Q: One glutamate on a helix of the target meets all three binding loops of the starting nanobody. The target is alpha-soluble NSF attachment protein from a leaf beetle (Chrysomelidae), possibly only part of the full chain.

Target sequence: MSHIETKAHQLMQEAEKKLSSGGFFRNLFTKSSERIEESIEYYMRAANLFKMSKNWSQAGHAFEDAADQCLRNNNEAEAAINYVEAAVCFKKCDVVKAIDLYTKAIELYQERDLVHSGVYRTSVRVEPMDAGRRLVCFI

Starting nanobody: EVQLQASGGGLVQAGGSLRLSCAASRSISKAFKMGWYRQAPGKQRELVASIYRIGIIVYPDSVKGRFAISRDNAENTVYLQMNSLKPEDTAVYYCNTKYLRGGEFWGQGTQVTVSS

The predicted pose of the binder on its target:
Amino acid sequence: MSHIETKAHQLMQEAEKKLSSGGFFRNLFTKSSERIEESIEYYMRAANLFKMSKNWSQAGHAFEDAADQCLRNNNEAEAAINYVEAAVCFKKCDVVKAIDLYTKAIELYQERDLVHSGVYRTSVRVEPMDAGRRLVCFI
Amino acid sequence: EVQLQASGGGLVQAGGSLRLSCAASRSISKAFKMGWYRQAPGKQRELVASIYRIGIIVYPDSVKGRFAISRDNAENTVYLQMNSLKPEDTAVYYCNTKYLRGGEFWGQGTQVTVSS
């Protein structure tokens, strides 16, 4: 395991620790959004390190974890971006997972009323099922 | 909270058909994804079929052309039509719903046994 992957795993552990340290009673007195934001940063840093190591599966999982926390924090735009990043990683190793994540991003863009953004649109096009599905994103 | 009730399993001869049903306690029209999974003794749970809210349907090669997933939003029910059943299809079949905002719910499962 490279030094980069070791650091990436440490960042994953730090993110998990941030999410679990709040406890029920701490949630009553401390805003969970701050802990969630910190975990997102750690997950995204880990994901980028895993990408540098071409560990596509772990990079995809880290981006997915970041996206899930963005969604918990009601940040749909950042969640969709991270789901797309995760899907791109999974295209290299798990096409079914990639379809799942692209589809999540599409639903988030539809919920946000993408007409208001005017900047970028992301859509997933699924090819006919033969040996797997292909996913295509529009920008 | 969504409760799922899977039914329709049983014993069937190879080459036969079964139709599984999964009734949901709440509307499934907003569910991001619904699916069927199966688990044989000593094996990991595996995807059998999934259907996304936007209309995408996914099947693994092992069931492609033999199984068909469908949903009926008015009845809050997801179906799995299983044709040309083989002994290797023997497993406990579970239905599942997943909501975009993190909720994932599983049914208790229904046994399917395919005899030669």
């Amino acid at each position: 395991m490279s030094h980069i992957e070791t650091k990436a795993h440490q960042l994953m552990q730090e993110a998990e620790k941030k999410l679990s340290s709040g406890g029920f009673f701490r949630n009553l007195f401390t805003k969970s959004s701050e802990r969630i934001e910190e975990s997102i940063e750690y997950y995204m840093r880990a994901a980028n390190l895993f990408k540098m190591s071409k560990n596509w599966s772990q990079a995809g999982h880290a981006f997915e974890d970041a996206a899930d926390q963005c969604l918990r924090n009601n940040n749909e735009a950042e969640a969709a971006i991270n789901y797309v990043e995760a899907a791109v990683c999974f295209k290299k190793c798990d096409v079914v997972k990639a379809i799942d994540l692209y589809t999540k991003a599409i639903e988030l863009y539809q919920e946000r009323d993408l007409v208001h953004s005017g900047v970028y649109r992301t859509s997933v096009r699924v090819e006919p099922m033969d040996a797997g599905r292909r996913l295509v994103c529009f920008i | 909270e969504v409760q799922l009730q899977a039914s329709g399993g049983g014993l069937v001869q190879a080459g036969g058909s079964l139709r599984l049903s999964c009734a949901a306690s709440r509307s499934i029209s907003k569910a991001f994804k619904m699916g069927w999974y199966r688990q044989a003794p000593g094996k990991q749970r595996e995807l059998v079929a999934s259907i996304y809210r936007i209309g995408i349907i996914v099947y693994p090669d092992s069931v492609k052309g033999r199984f068909a997933i469908s949903r009926d939003n008015a009845e809050n029910t997801v179906y799995l039509q299983m044709n040309s059943l083989k002994p290797e299809d023997t497993a406990v079949y579970y239905c599942n719903t997943k909501y975009l905002r993190g909720g994932e719910f599983w049914g208790q499962g229904t046994q399917v046994t395919v005899s030669s």

How does the nanobody sit around that glutamate?

A: All structures and binding effects here are computed, not measured in a laboratory. Numbering runs sequentially along each chain, without an antibody scheme. The glutamate is the target's E107, reached by the binder's F32 in CDR1, R53 and I54 in CDR2, and L100 in CDR3. The target's D100, T103 and K104 lie along the same helical face. Each candidate is made from, and compared with, the best design so far.

Q: What does Y52K+Y59R do?

A: It is predicted to impair binding severely. The binder's Y52, in CDR2, lies against the target's I99, D100 and T103 and hydrogen-bonds to D100, while Y59 has no lasting contact. The candidate yields no reliable pose. Losing the ring is a plausible cause, though the pair cannot establish that.

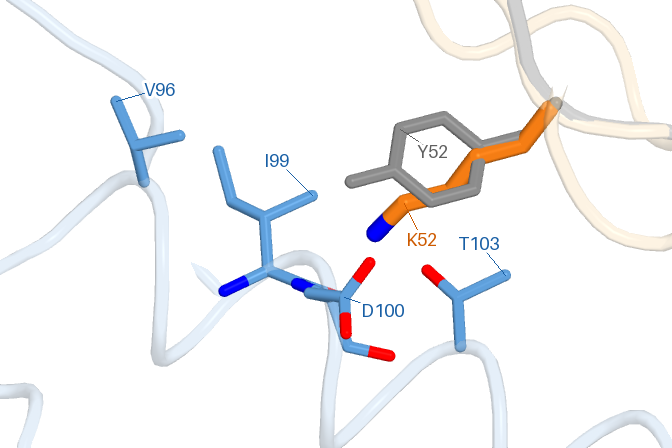
Y52K, laid onto the earlier pose near V96, I99, D100 and T103, with the old side chain gray, the new one orange and the target's residues blue. In every panel, a dashed line is a polar contact in that particular model; some don't hold up in repeat predictions, and the text doesn't count them.

Q: And F32D?

A: It underperforms badly in silico. The binder's F32 rests on the target's T103, K104 and E107, and with aspartate no dependable pose emerges. A short, charged side chain probably cannot replace that broad ring, and it would bring negative charge near E107.

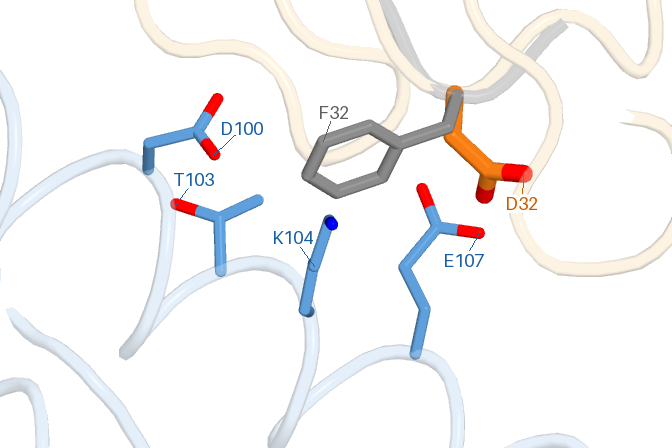
F32D, laid onto the earlier pose near the target's D100, T103, K104 and E107.

Q: How does I54H fare?

A: It is predicted to be harmful. The binder's I54 sits against the target's T103 and E107, whereas the histidine's placement is uncertain. The spot may suit a compact, greasy side chain better than a polar ring.

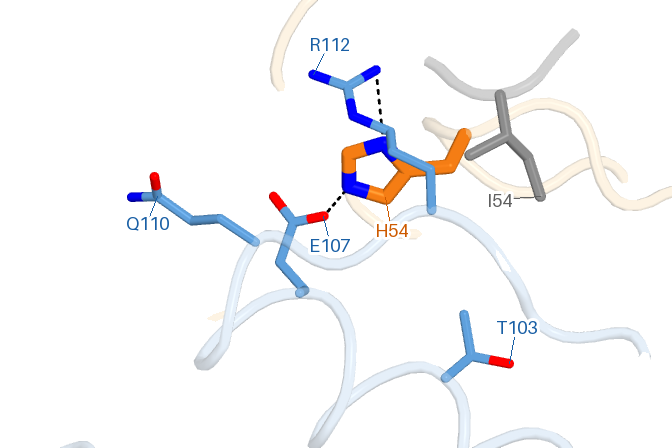
I54H beside the target's T103, E107, Q110 and R112.

Q: What about F32K+L100E?

A: Predicted binding is greatly impaired, and no trustworthy pose remains. Besides removing the F32 ring, the pair replaces the binder's L100, which covers the target's K104, E107 and L108. Charged residues offer nonpolar surface along their stems, so adding charges here may sacrifice useful packing. Either mutation could be responsible.

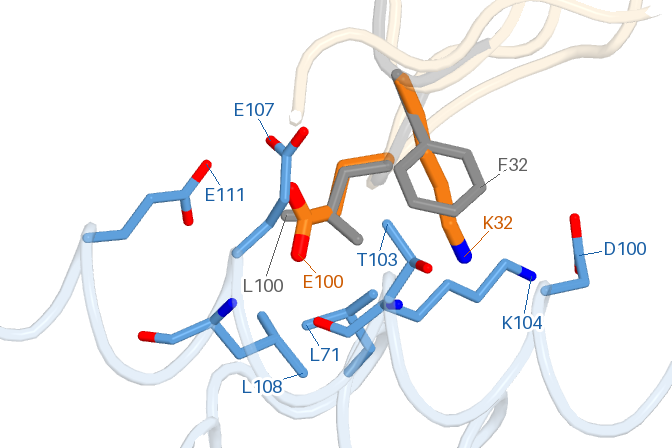
F32K+L100E, laid onto the earlier pose near the target's L71, D100, T103, K104, E107, L108 and E111.

Q: What happens with Y52M?

A: This mutation is predicted to be very harmful. Methionine is hydrophobic, but it lacks the flat ring and the hydroxyl that tyrosine offers the target's I99, D100 and T103. The complex no longer settles convincingly, suggesting that greasiness alone is insufficient here.

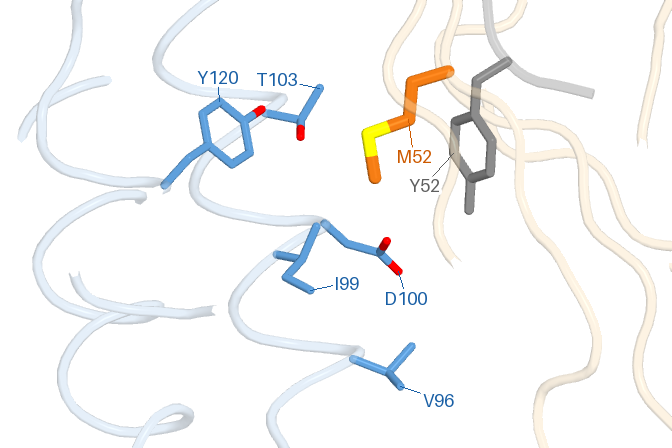
Y52M beside the target's V96, I99, D100, T103 and Y120.

Q: And I54D+I56V?

A: The pair underperforms by a wide margin in silico, with no clear pose. In CDR2, the binder's I56 only grazes the target's I99, T103 and V126. Aspartate at 54 is the likelier problem, since it would swap nonpolar contact for an acid beside the target's E107, but it is not tested alone.

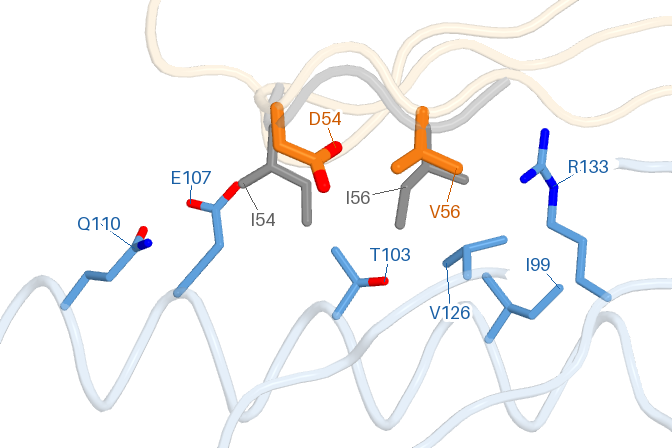
I54D+I56V, laid onto the earlier pose near the target's I99, T103, E107, Q110, V126 and R133.

Q: What does L100H+R101Y do to CDR3?

A: It is predicted to impair binding sharply. The binder's R101 lies against the target's L71 and E76 and forms salt bridges with E76 and E111. Tyrosine cannot supply that charge, and histidine makes position 100 more polar. Without a reliable new pose, the two effects cannot be separated.

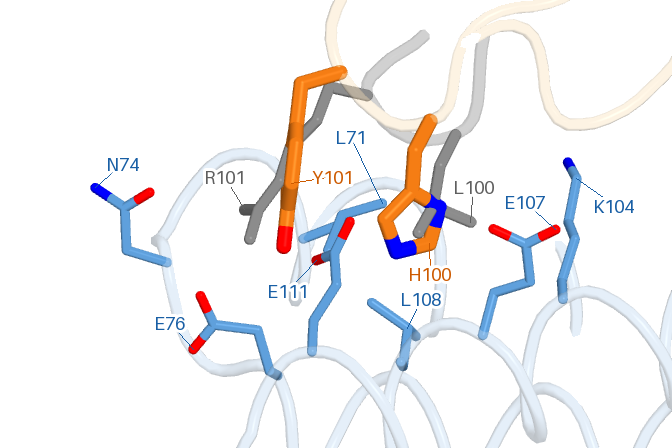
L100H+R101Y, laid onto the earlier pose near the target's L71, N74, E76, K104, E107, L108 and E111.

Q: How about R53G+R101H?

A: This candidate underperforms in silico. The binder's R53 forms a salt bridge with the target's E107, so the pair removes two arginines that face glutamates. Glycine has no side chain, and histidine is shorter and mostly uncharged. The pose becomes uncertain, plausibly through lost charge pairing.

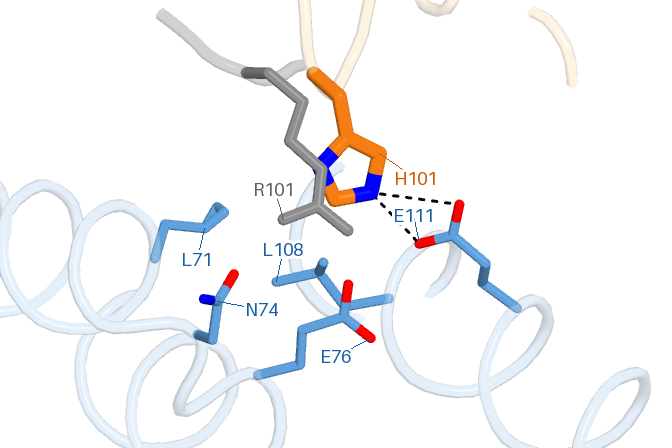
R101H beside the target's L71, N74, E76, L108 and E111.

Q: What comes of I56V+I57F?

A: It is predicted to be harmless, but no improvement. Originally these CDR2 residues only skim the target, with I57 near its M129. Now V56 rests on the target's L135, while F57 lies against R134 and V136 and makes backbone hydrogen bonds with L135 and C137. Extra contacts need not mean better predicted binding, and the starting design remains the best so far.

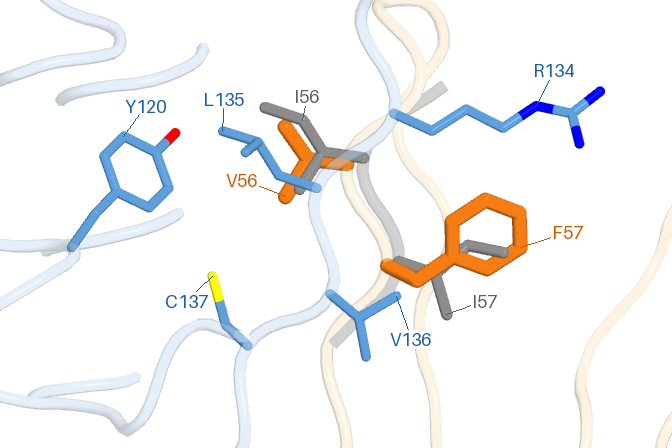
I56V+I57F near the target's Y120, R134, L135, V136 and C137, with the old binder laid onto the new pose.

Q: And R53Y+K98W?

A: The combination is predicted to be harmful, and its pose is unresolved. Tryptophan removes a possible repulsion between the binder's K98, in CDR3, and the target's K104, but adds considerable bulk. Tyrosine gives up the salt bridge to the target's E107. Either cost might outweigh the relief.

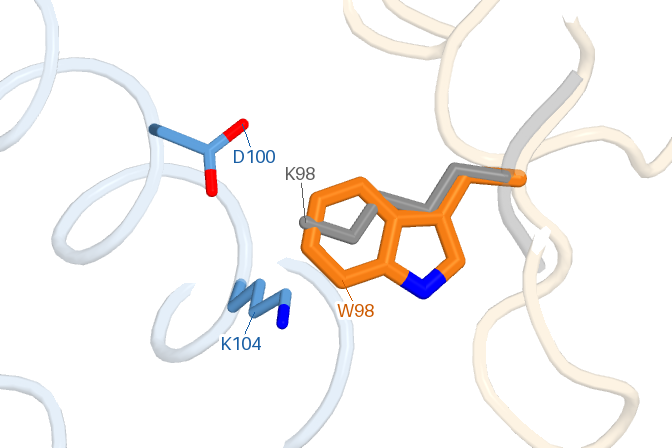
K98W, laid onto the earlier pose near the target's D100 and K104.

Q: What does A31V+K98R do?

A: It outperforms the starting design in silico and becomes the best design so far. Where the binder's K98 merely sits near the target's K104, R98 forms a salt bridge with its D100. Position 31, in CDR1, has no consistent contact before or after. Arginine's reach is an appealing explanation, but valine could contribute indirectly. The pose also shifts, and the binder's Y52 leaves the target's I99.

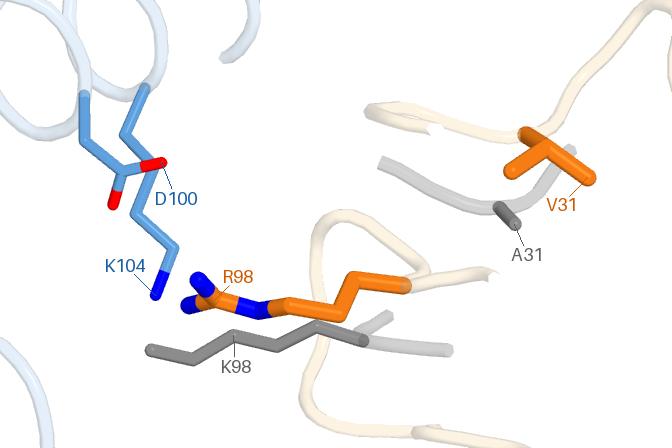
A31V+K98R, shown with the target's D100 and K104.

Q: What about I57M on that background?

A: Predicted binding is essentially unchanged. The binder's I57 has no stable contact in this design, and methionine only brushes the target's A131. As the pose moves, the binder's Y52 regains the target's I99 and I56 settles on its V126, without evident benefit. The mutation is not kept.

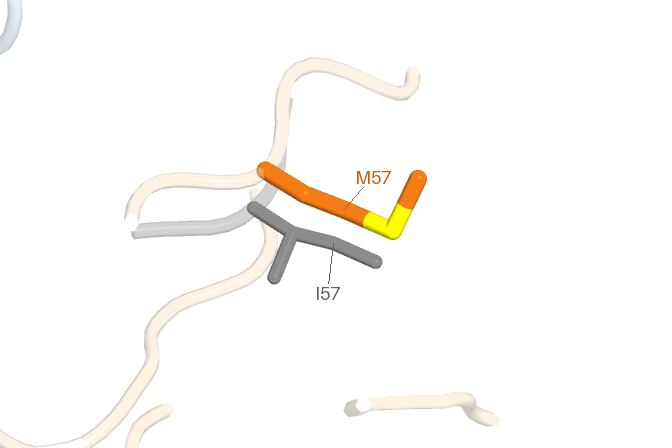
I57M, with no target residue close enough to be drawn.

Q: How does R53F+L100Y fare?

A: It is predicted to be strongly harmful, leaving no credible pose. The binder's R53 both leans on the target's E107 and pairs with its charge, and phenylalanine cannot do the latter. Tyrosine may also be too large for leucine's place over the target's K104, E107 and L108. Their separate shares are unknown.

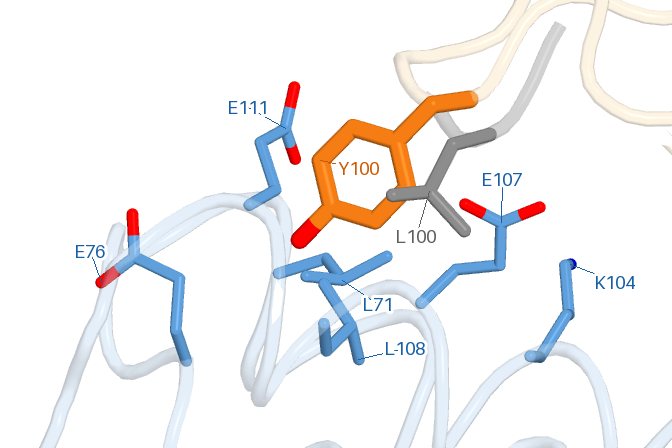
L100Y, laid onto the earlier pose near the target's L71, E76, K104, E107, L108 and E111.

Q: And M34L?

A: It is predicted to improve binding and joins A31V+K98R in the best design so far. Neither side chain at this CDR1 position keeps contact with the target, so the contacts do not explain the gain. Leucine might support the loop differently, but that is conjecture.

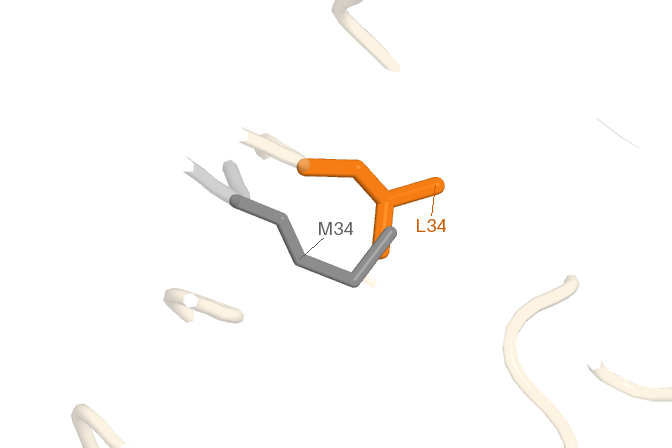
M34L, with no target residue near enough to be drawn.

Q: What happens with K33S+I57M?

A: The pair is predicted to be helpful, and both mutations are carried forward. In CDR1, the binder's K33 loses its salt bridge with the target's D100, and serine makes no lasting contact. M57 grazes the target's R134, and the pose shifts. I57M alone made little difference on an earlier background, which hints at serine without isolating it. Perhaps K33 is redundant once R98 pairs with D100.

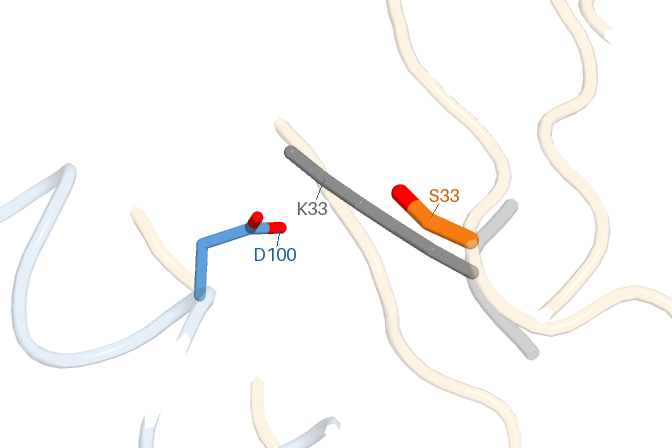
K33S beside the target's D100.

Q: What does F32I do?

A: It underperforms heavily in silico. Isoleucine keeps the position nonpolar, yet the contact with the target's T103, K104 and E107 gives way to an uncertain pose. Together with the aspartate and lysine candidates, this suggests that the ring's breadth and shape matter.

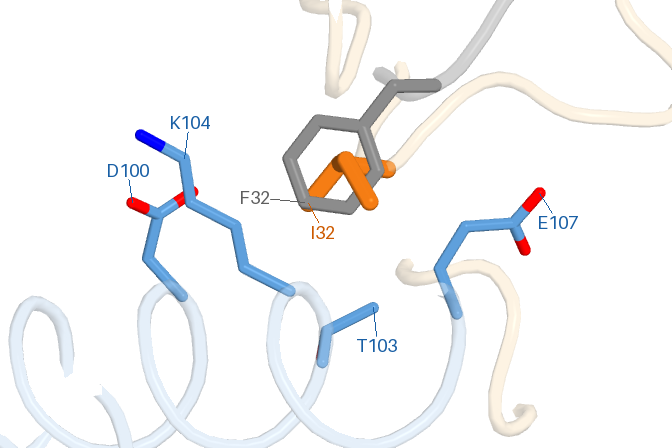
F32I beside the target's D100, T103, K104 and E107.

Q: How about I54V+M57I?

A: It is predicted to be harmless but no better, and is not kept. The binder's I54 rests on the target's T103, I106 and E107, whereas V54 makes a backbone hydrogen bond to R134. Position 57 loses its faint contact, and the binder's F32 and R53 stop pressing on E107. Valine may be tolerated because, unlike histidine or aspartate, it stays nonpolar and branched.

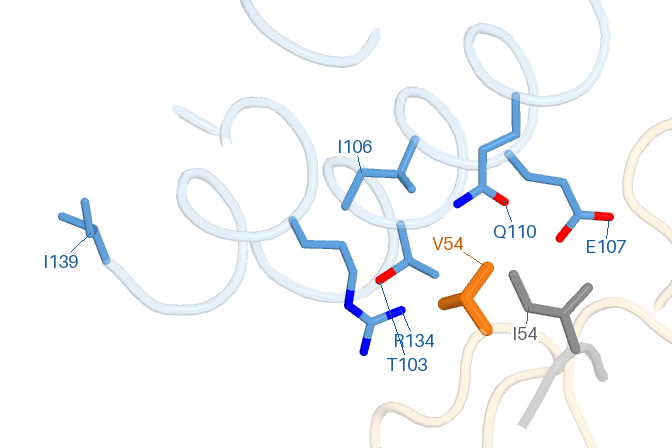
I54V beside the target's T103, I106, E107, Q110, R134 and I139.

Q: And Y52K by itself?

A: It is predicted to impair binding severely. Lysine replaces tyrosine's hydrogen bond to the target's D100 with a salt bridge and still touches T103. However, packing against D100 is lost, the pose moves, and the binder's I54 leaves the target's I106. As with methionine, a flexible chain seems a poor substitute for the ring, even with a matching charge.

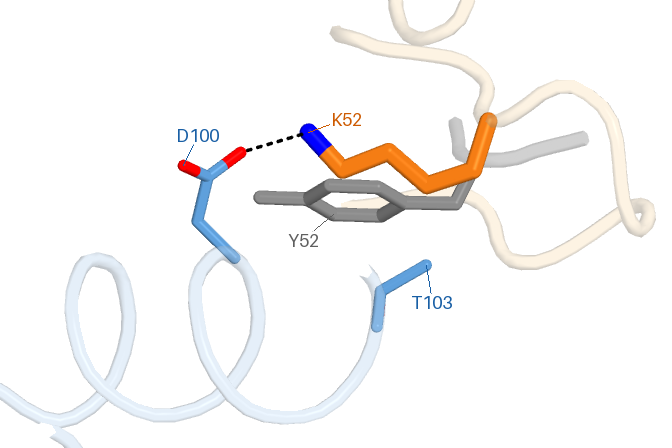
Y52K beside the target's D100 and T103.

Q: Which design comes out best overall?

A: The one carrying A31V+K33S+M34L+I57M+K98R. It far outperforms the start in silico, although confidence in its modelled interface is only moderate.

Final nanobody: EVQLQASGGGLVQAGGSLRLSCAASRSISKVFSLGWYRQAPGKQRELVASIYRIGIMVYPDSVKGRFAISRDNAENTVYLQMNSLKPEDTAVYYCNTRYLRGGEFWGQGTQVTVSS

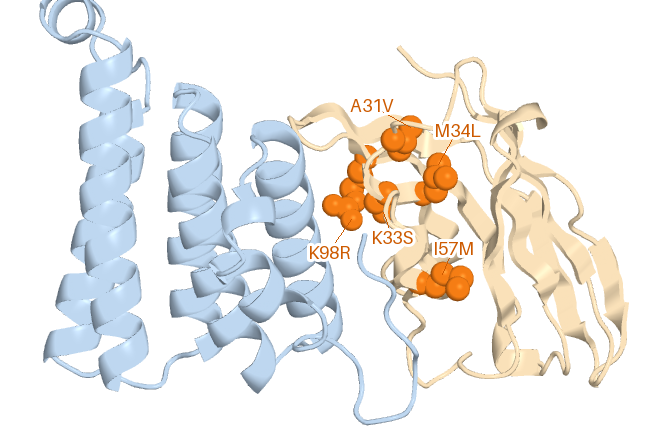
The whole final complex, with the target pale blue, the binder pale orange and side chains that differ from the start as orange spheres.

Q: What does this target want from a binder?

A: The predictions favor aromatic rings against the helix running from the target's D100 to E107: the binder's F32 over T103, K104 and E107, and Y52 hydrogen-bonded to D100. These have the clearest support from single mutations. Position 54 appears to need a branched, nonpolar side chain. L100 covers the target's K104, E107 and L108, and the binder's V58 rests on its V96 and I99, though V58 is never varied.

Around that packing, the predictions favor arginines facing the target's acids: R53 toward E107, R98 toward D100, and R101 toward E76 and E111. The evidence for these and for L100 comes only from paired mutations. Some like charges remain, with R98 near the target's K104 and the framework's K64 against its R133. Leucine is favored at 34 without a direct contact, while 56 and 57 tolerate the nonpolar swaps tried.

The predictions argue against replacing either ring with a charged or aliphatic side chain, putting polar residues at 54, or giving up L100 and the arginines. They also caution against judging by salt bridges alone: one candidate improves while losing a bridge to D100, and another fares far worse while gaining one.